Designing a minibinder against a Paenibacillus gp18-domain protein

The target was a Paenibacillus protein annotated as containing a cyanophage baseplate Pam3 plug gp18 domain, and the chain used may be just one domain of it. Its sequence was: MYRLNINKAAVPYRFEVVIANVRYQWEIRYNDMFDFFTVDLSTGGEVLVVGEPLVYGSSLFQSMGDERFPRFTITPLDQSGIVETVTWGTLQETVFLEVEP

The site combined strands and loops. Asn31, Phe36, Thr38, Val50 to Pro53 lay in strands, while Phe34, Leu54 to Tyr56, Ser58, Glu84, Thr85 and Thr87 lay in loops.

The starting binder was a helical protein of 82 residues: SEVLDLIEKLIQHARETPNMPESVRRQSIKVLRQAKEIAKQSKTPQEGLAKIRELFKQQSEPYVKFYVSVVGNKYRELIANQ

Computed backbone of the complex, before any changes:
Amino acid sequence: MYRLNINKAAVPYRFEVVIANVRYQWEIRYNDMFDFFTVDLSTGGEVLVVGEPLVYGSSLFQSMGDERFPRFTITPLDQSGIVETVTWGTLQETVFLEVEP
Amino acid sequence: SEVLDLIEKLIQHARETPNMPESVRRQSIKVLRQAKEIAKQSKTPQEGLAKIRELFKQQSEPYVKFYVSVVGNKYRELIANQ
């Protein structure tokens, strides 16, 4: 298990993640009205997900057999178990995007 | 109350969100109405938080979990500001 690092101070921004030789484009955004983050996911110019919220303990990009989606689980988690929310104050502080291949 | 006011804003957000599948929108509003009843019946923020956490655990759809988590965060804020 490892962490996907993001720069929350730079939102909204795009970056690439290569997973199992597939290049994905992430765009991460922040909504200050409700204090949450969303992700847009695309590959090869094809949009896969728009506006998926980062929710504590919920795996991102859940797909039923769609080969275009990442084969990893990516879940916002606090390893200490004390914090159970994904907010500006918790993301990259106590809550991290945990990647499990 | 602050929790009830927040829930009404979240319901409006679910109604206005573009490109949300109608089944997800309908479920989000249904669960937010359940959260509203919890807020009306809860005597303390601690009671409200406990019930909202149970409601959260029952959900699988990411957007629905998101809405419930925002309500939970509000309760956590109220408890911290006692």

All structures and outcomes here were computed, and none was measured in a laboratory. Each mutant was built on the incumbent, the best design up to that point, and compared with it. The starting binder had no reliable placement on the target, so its residues had no contacts that could be trusted.

The first mutant changed binder Lys9 to Ala in helix 1, along with Tyr63 to Leu, Lys65 to Gly and Phe66 to Tyr in helix 4. It ranked worse and still lacked a dependable pose. Glycine tends to destabilize helices, but no single replacement could be blamed.

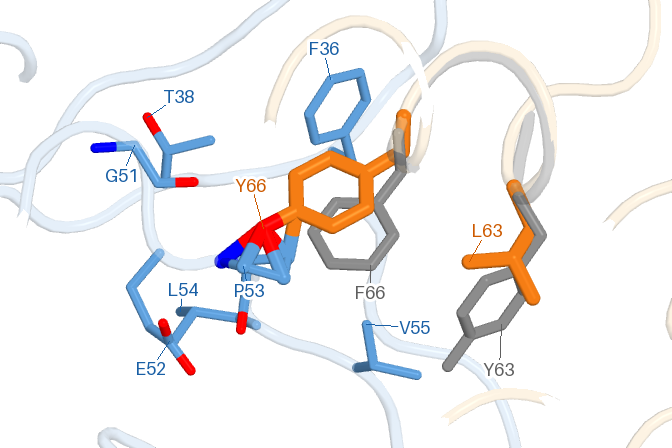
Binder Phe66 to Tyr and Tyr63 to Leu near target Phe36, Pro53 and Val55, with the old binder overlaid on the new pose, old side chains gray, new ones orange and target residues blue. Here and below, any dashes link polar atoms that lie close in one sampled model; only those that persist from model to model count as bonds in the text.

Binder Tyr63 to Asn, tried alone, exchanged a large aromatic ring for a short amide. This was predicted to weaken binding. The pose stayed uncertain, so the loss of ring surface was only a possible cause.

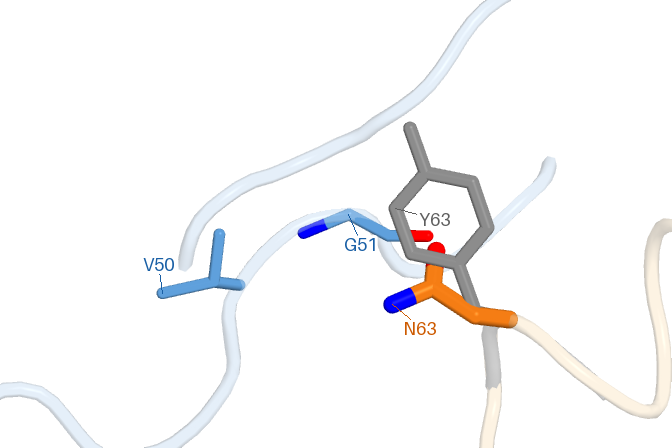
Binder Tyr63 to Asn, overlaid on the new pose, with target Val50 and Gly51.

Lys65 to Phe put an aromatic ring in place of a flexible, charged side chain on the binder's helix 4. The mutant was expected to be a weaker binder, and the added hydrophobic surface produced no convincing docking.

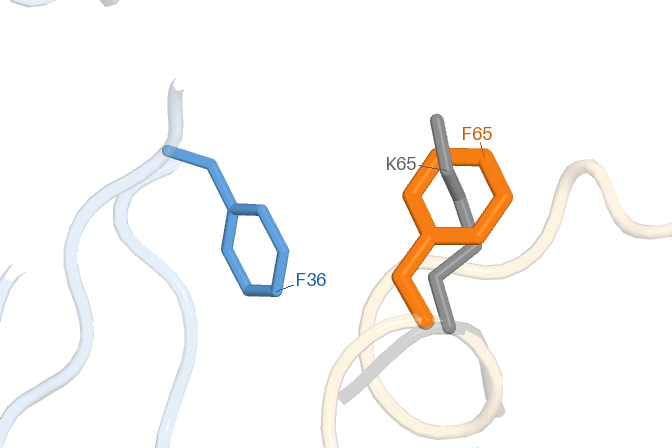
Binder Lys65 to Phe, overlaid on the new pose, with target Phe36.

Binder Pro62 to Trp and Lys65 to His introduced two aromatic rings near the start of helix 4. The pair ranked worse, with no trustworthy contacts to explain why. Proline often suits the first turn of a helix, so removing it may have contributed.

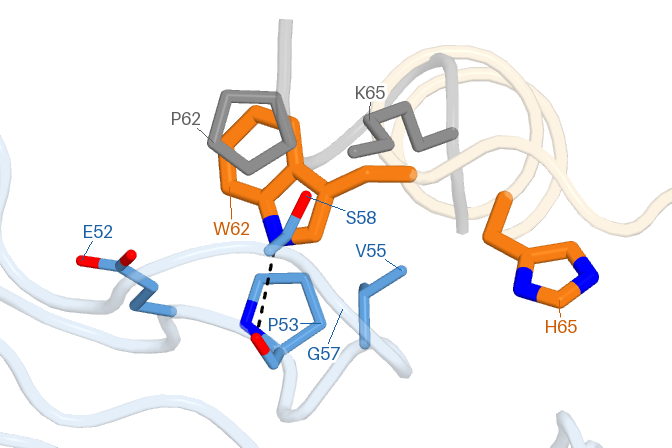
Binder Pro62 to Trp and Lys65 to His with target Glu52, Pro53, Val55 and Ser58.

Another mutant combined binder Arg53 to Lys, which kept a positive charge on helix 3, with Tyr63 to Glu, which added a negative one to helix 4. Predicted binding weakened, and the placement remained unresolved.

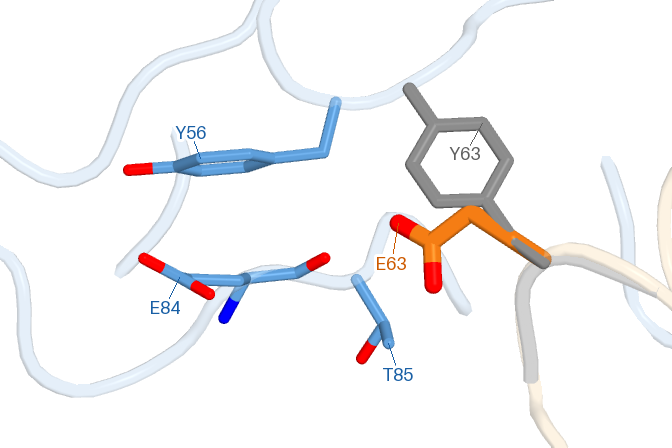
Binder Tyr63 to Glu, overlaid on the new pose, with target Tyr56, Glu84 and Thr85.

Lys65 to Ser and Arg76 to Leu removed two positive charges from the binder's helix 4. This mutant ranked below the incumbent. The charges may have mattered, but without a settled pose neither could be tied to a partner.

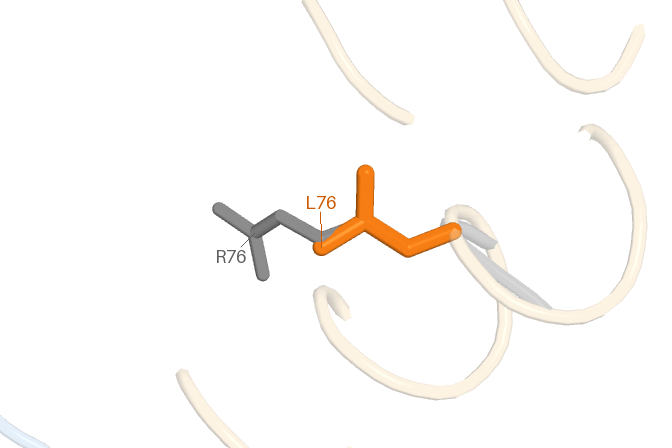
Binder Arg76 to Leu, overlaid on the new pose, with no target residue close enough to draw.

Binder Leu10 to Ala trimmed a hydrophobic side chain in helix 1. The ranking hardly moved, and the starting design stayed on. Since neither version docked reliably, this said little about the leucine's role in a formed interface.

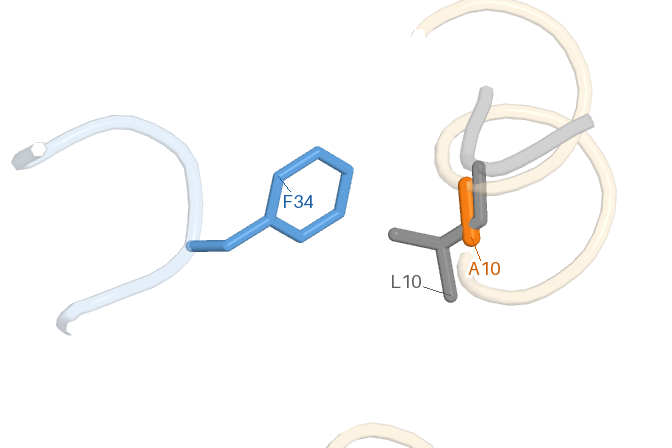
Binder Leu10 to Ala with target Phe34.

Binder Leu10 to Lys came next, together with Tyr63 to Phe, Lys65 to Ala and Phe66 to Gln. A weaker binder was predicted, again of uncertain placement. Two hydrophobic positions had become polar, which could have harmed either the fold or a binding surface.

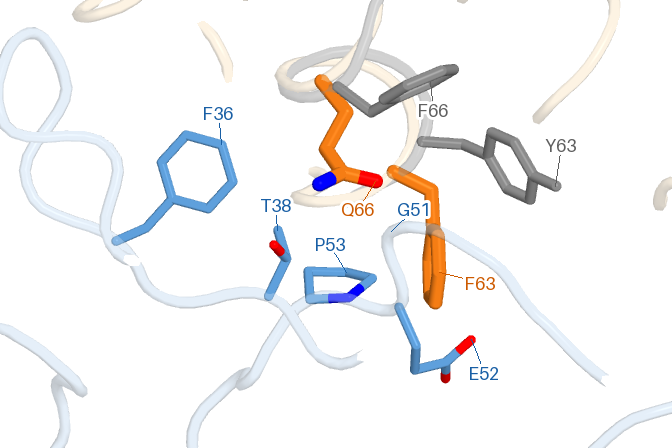
Binder Phe66 to Gln and Tyr63 to Phe, overlaid on the new pose, with target Phe36, Thr38 and Pro53.

Leu10 to Lys was then paired with Phe66 to Met, which kept that binder position hydrophobic. The result ranked worse and gave no credible pose. With the lysine present, the methionine could not be judged separately.

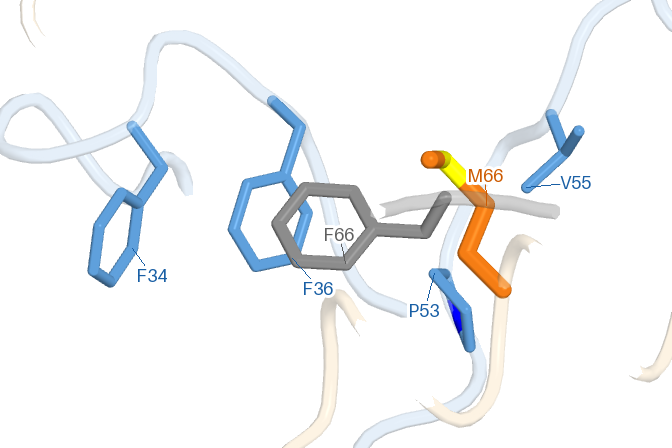
Binder Phe66 to Met with target Phe34, Phe36, Pro53 and Val55.

Binder Leu10 to Ile moved a side-chain branch closer to the backbone, while Tyr63 to Arg swapped a ring for a positive charge. Together they were predicted to weaken binding, for reasons the ill-defined complex did not reveal.

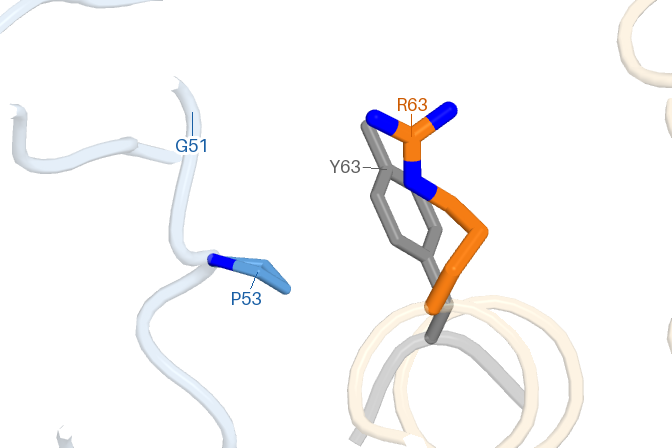
Binder Tyr63 to Arg with target Gly51 and Pro53.

Phe56 to His, in the binder's helix 3, accompanied Tyr63 to Glu. The mutant ranked worse and its position stayed doubtful. Both designs carrying Glu63 had now lost ground, though neither isolated that replacement.

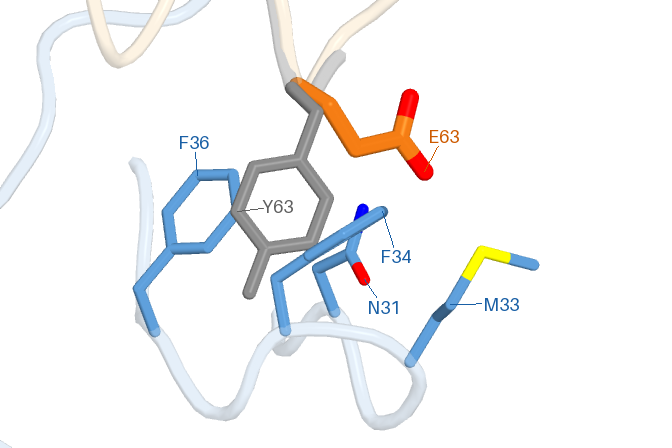
Binder Tyr63 to Glu, overlaid on the new pose, with target Asn31, Met33, Phe34 and Phe36.

Leu10 to Ile and His13 to Glu altered neighbouring turns of the binder's helix 1. This was expected to be a weaker binder. No firm interface emerged, and isoleucine's poorer fit to helices was as plausible a cause as the new charge.

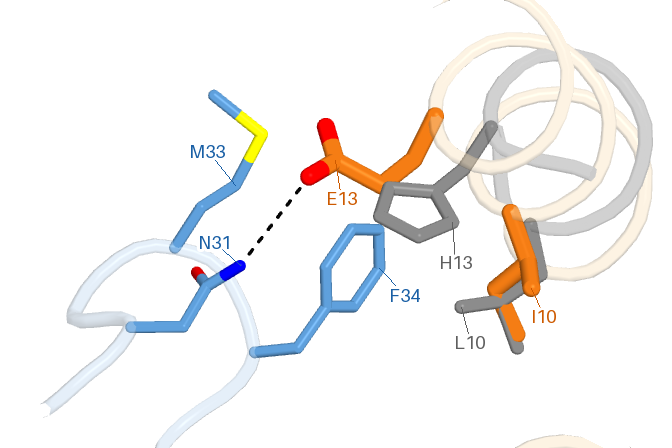
Binder His13 to Glu and Leu10 to Ile with target Asn31, Met33 and Phe34.

A broader mutant changed binder Arg53 to Ala and Phe56 to Trp in helix 3, and Tyr63 to Arg and Asn73 to Phe in helix 4. It ranked worse. The extra aromatic bulk did not anchor it, and the individual effects could not be separated.

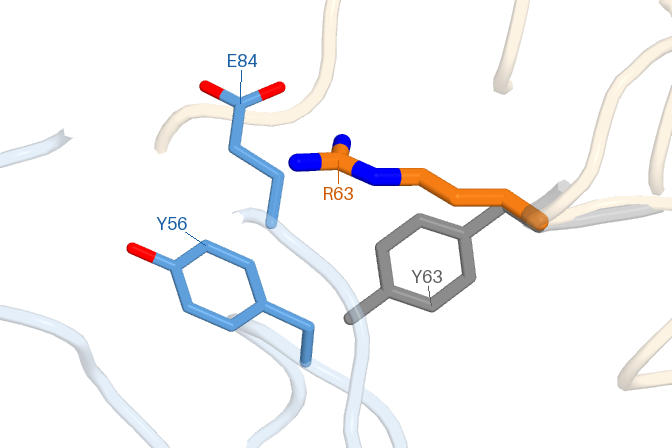
Binder Tyr63 to Arg, overlaid on the new pose, with target Tyr56 and Glu84.

Glu61 to Ile removed a negative charge from the binder loop leading into helix 4. Predicted binding was essentially unchanged and the pose still undecided, so the starting design remained the incumbent.

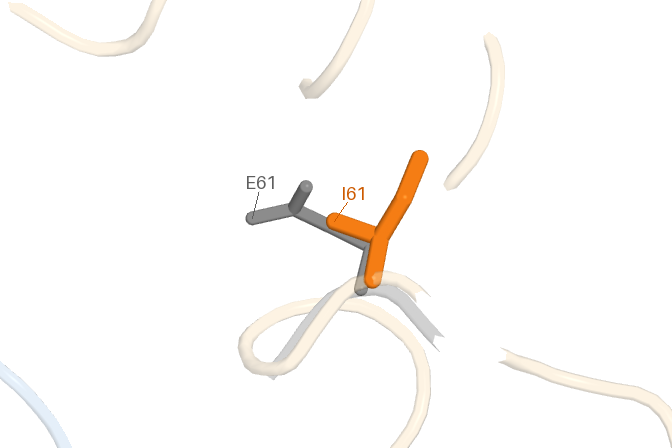
Binder Glu61 to Ile, with no target residue close enough to draw.

Binder Glu61 to Pro was tried with Val70 to Met in helix 4, neither old residue having a known partner. The mutant ranked better and became the incumbent, now with a credible pose. Met70 lay against target Phe34, while Pro61 made no lasting contact with the target. The methionine may have supplied useful hydrophobic contact, or the proline may have stiffened the loop and positioned the helix, but this pairing could not distinguish the two.

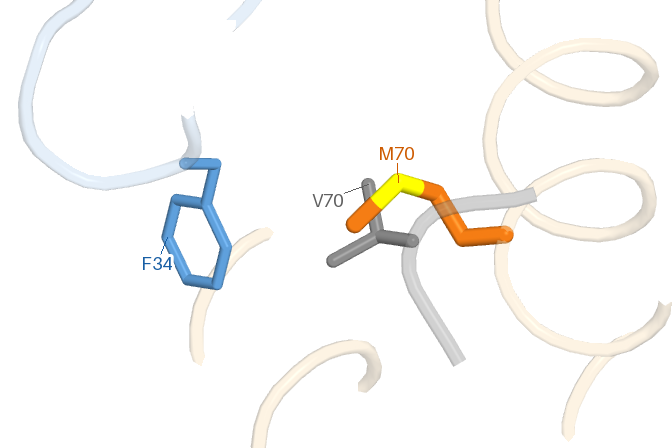
Binder Val70 to Met with target Phe34.

On that background came binder Phe66 to Leu. The phenylalanine had rested on target Phe36, Pro53 and Val55. The replacement was predicted to strengthen binding and was carried forward. Leu66 kept all three partners, and binder Met70 now also reached target Phe36. Probably the smaller side chain fitted this hydrophobic patch more comfortably and let the helix settle against it.

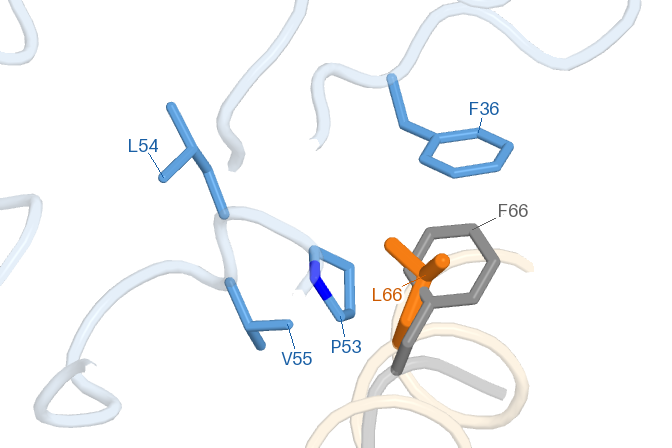
Binder Phe66 to Leu with target Phe36, Pro53, Leu54 and Val55.

The next mutant combined binder Glu8 to Lys in helix 1, Pro21 to Leu in a loop, Lys65 to Ile and Met70 to Val. Glu8 and Pro21 had no consistent target contacts, Lys65 only grazed target Val55 and Ser58, and Met70 lay on target Phe34 and Phe36. The combination ranked better, and all four replacements passed into the new incumbent.

Lys8 and Leu21 made no regular contact either. Ile65 pressed against target Val55, Val70 retained only Phe34, and binder Leu6 gained contact with Phe34 too. Meanwhile binder His13, Phe56 and Pro62 lost their respective contacts with target Phe36, Val55 and Glu52. These shifts did not clearly explain the gain, although the return to valine showed that Met70 was not needed to hold a pose.

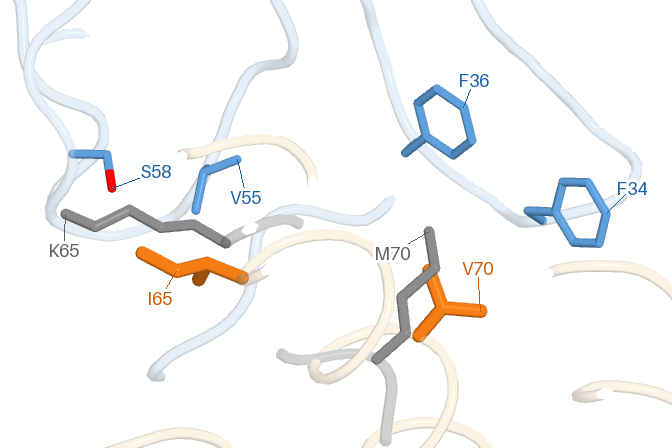
Binder Met70 to Val and Lys65 to Ile with target Phe34, Phe36, Val55 and Ser58.

Binder Ile65 to Lys then restored the original residue where the isoleucine had been touching target Val55. This mutant was expected to be a much stronger binder and took over as incumbent. Lys65 also lay against Val55, binder Phe56 recovered its contact with that valine, and binder Pro62 settled onto target Pro53. Lysine's flexible hydrocarbon stem could plausibly cover the valine while leaving its charge in water, whereas the branched isoleucine may have held the neighbouring residues away. The isoleucine had apparently been a liability within a favorable set of replacements.

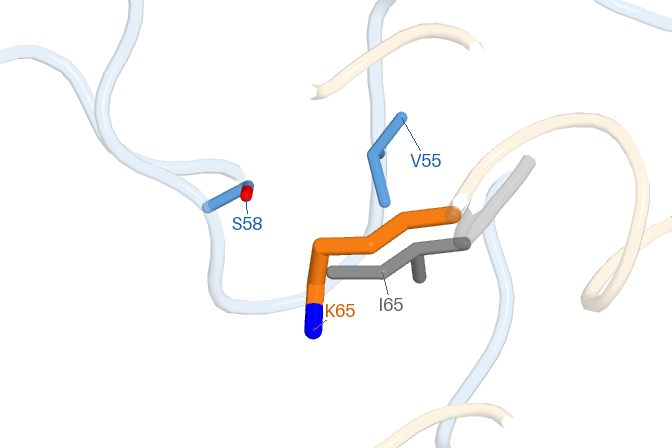
Binder Ile65 to Lys with target Val55 and Ser58.

Binder Phe56 to Arg and Tyr63 to Arg replaced rings that had rested on target Val55 and Pro53, respectively. The mutant ranked about level, and the incumbent was kept. Arg56 hydrogen-bonded to the backbone of target Tyr56 and Arg63 to that of Gly51, while binder Pro62 lost contact with Pro53. The new polar bonds seem to have roughly offset the lost packing.

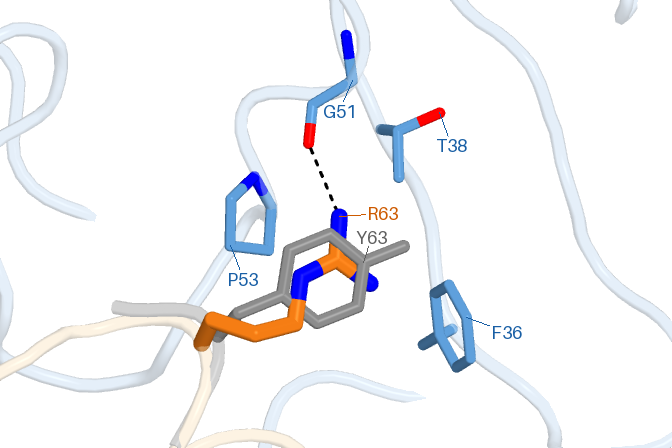
Binder Tyr63 to Arg with target Phe36, Thr38, Gly51 and Pro53.

The best design overall was therefore the one obtained by restoring Lys65. It ranked far better than the start and had a confidently predicted interface. Its net replacements were Glu8 to Lys, Pro21 to Leu, Glu61 to Pro and Phe66 to Leu, giving: SEVLDLIKKLIQHARETPNMLESVRRQSIKVLRQAKEIAKQSKTPQEGLAKIRELFKQQSPPYVKLYVSVVGNKYRELIANQ

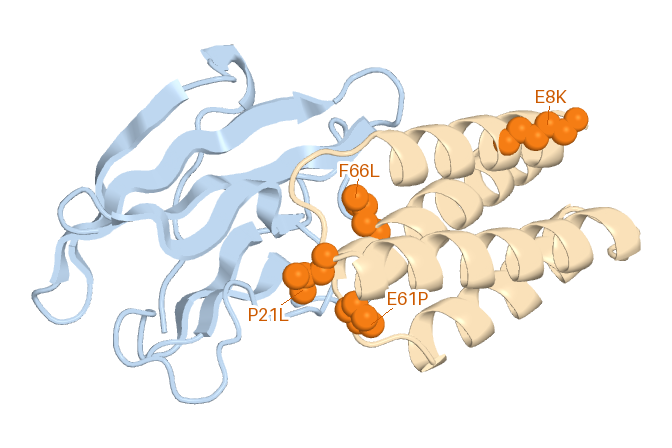
The final complex, with the target pale blue, the binder pale orange and side chains that differ from the start as orange spheres.

Taken together, the predictions favored a binder that covered the target's hydrophobic patch with well-fitted side chains. Leu66 sat at the centre, against target Phe36, Pro53 and Val55, and was preferred to the larger phenylalanine. Binder Leu6, Lys9, Leu10, His13 and Val70 surrounded target Phe34 with nonpolar surface. Binder Pro62 and Tyr63 covered target Pro53, while Phe56 and Lys65 covered Val55. At the polar edge, binder Arg53 and Arg76 formed salt bridges with target Glu84, and Asn73 hydrogen-bonded to Thr85, suggesting a need for positive charges and a hydrogen-bonding group there, though none was tested alone.

The predictions favored keeping a long, flexible lysine at binder position 65 and avoiding isoleucine or phenylalanine there. Asn63 was also disfavored in the starting design, whereas arginines at 56 and 63 together were tolerated once a pose was established. Lys8, Leu21 and Pro61 arrived in successful combinations and may have acted indirectly, but their individual value remained unknown.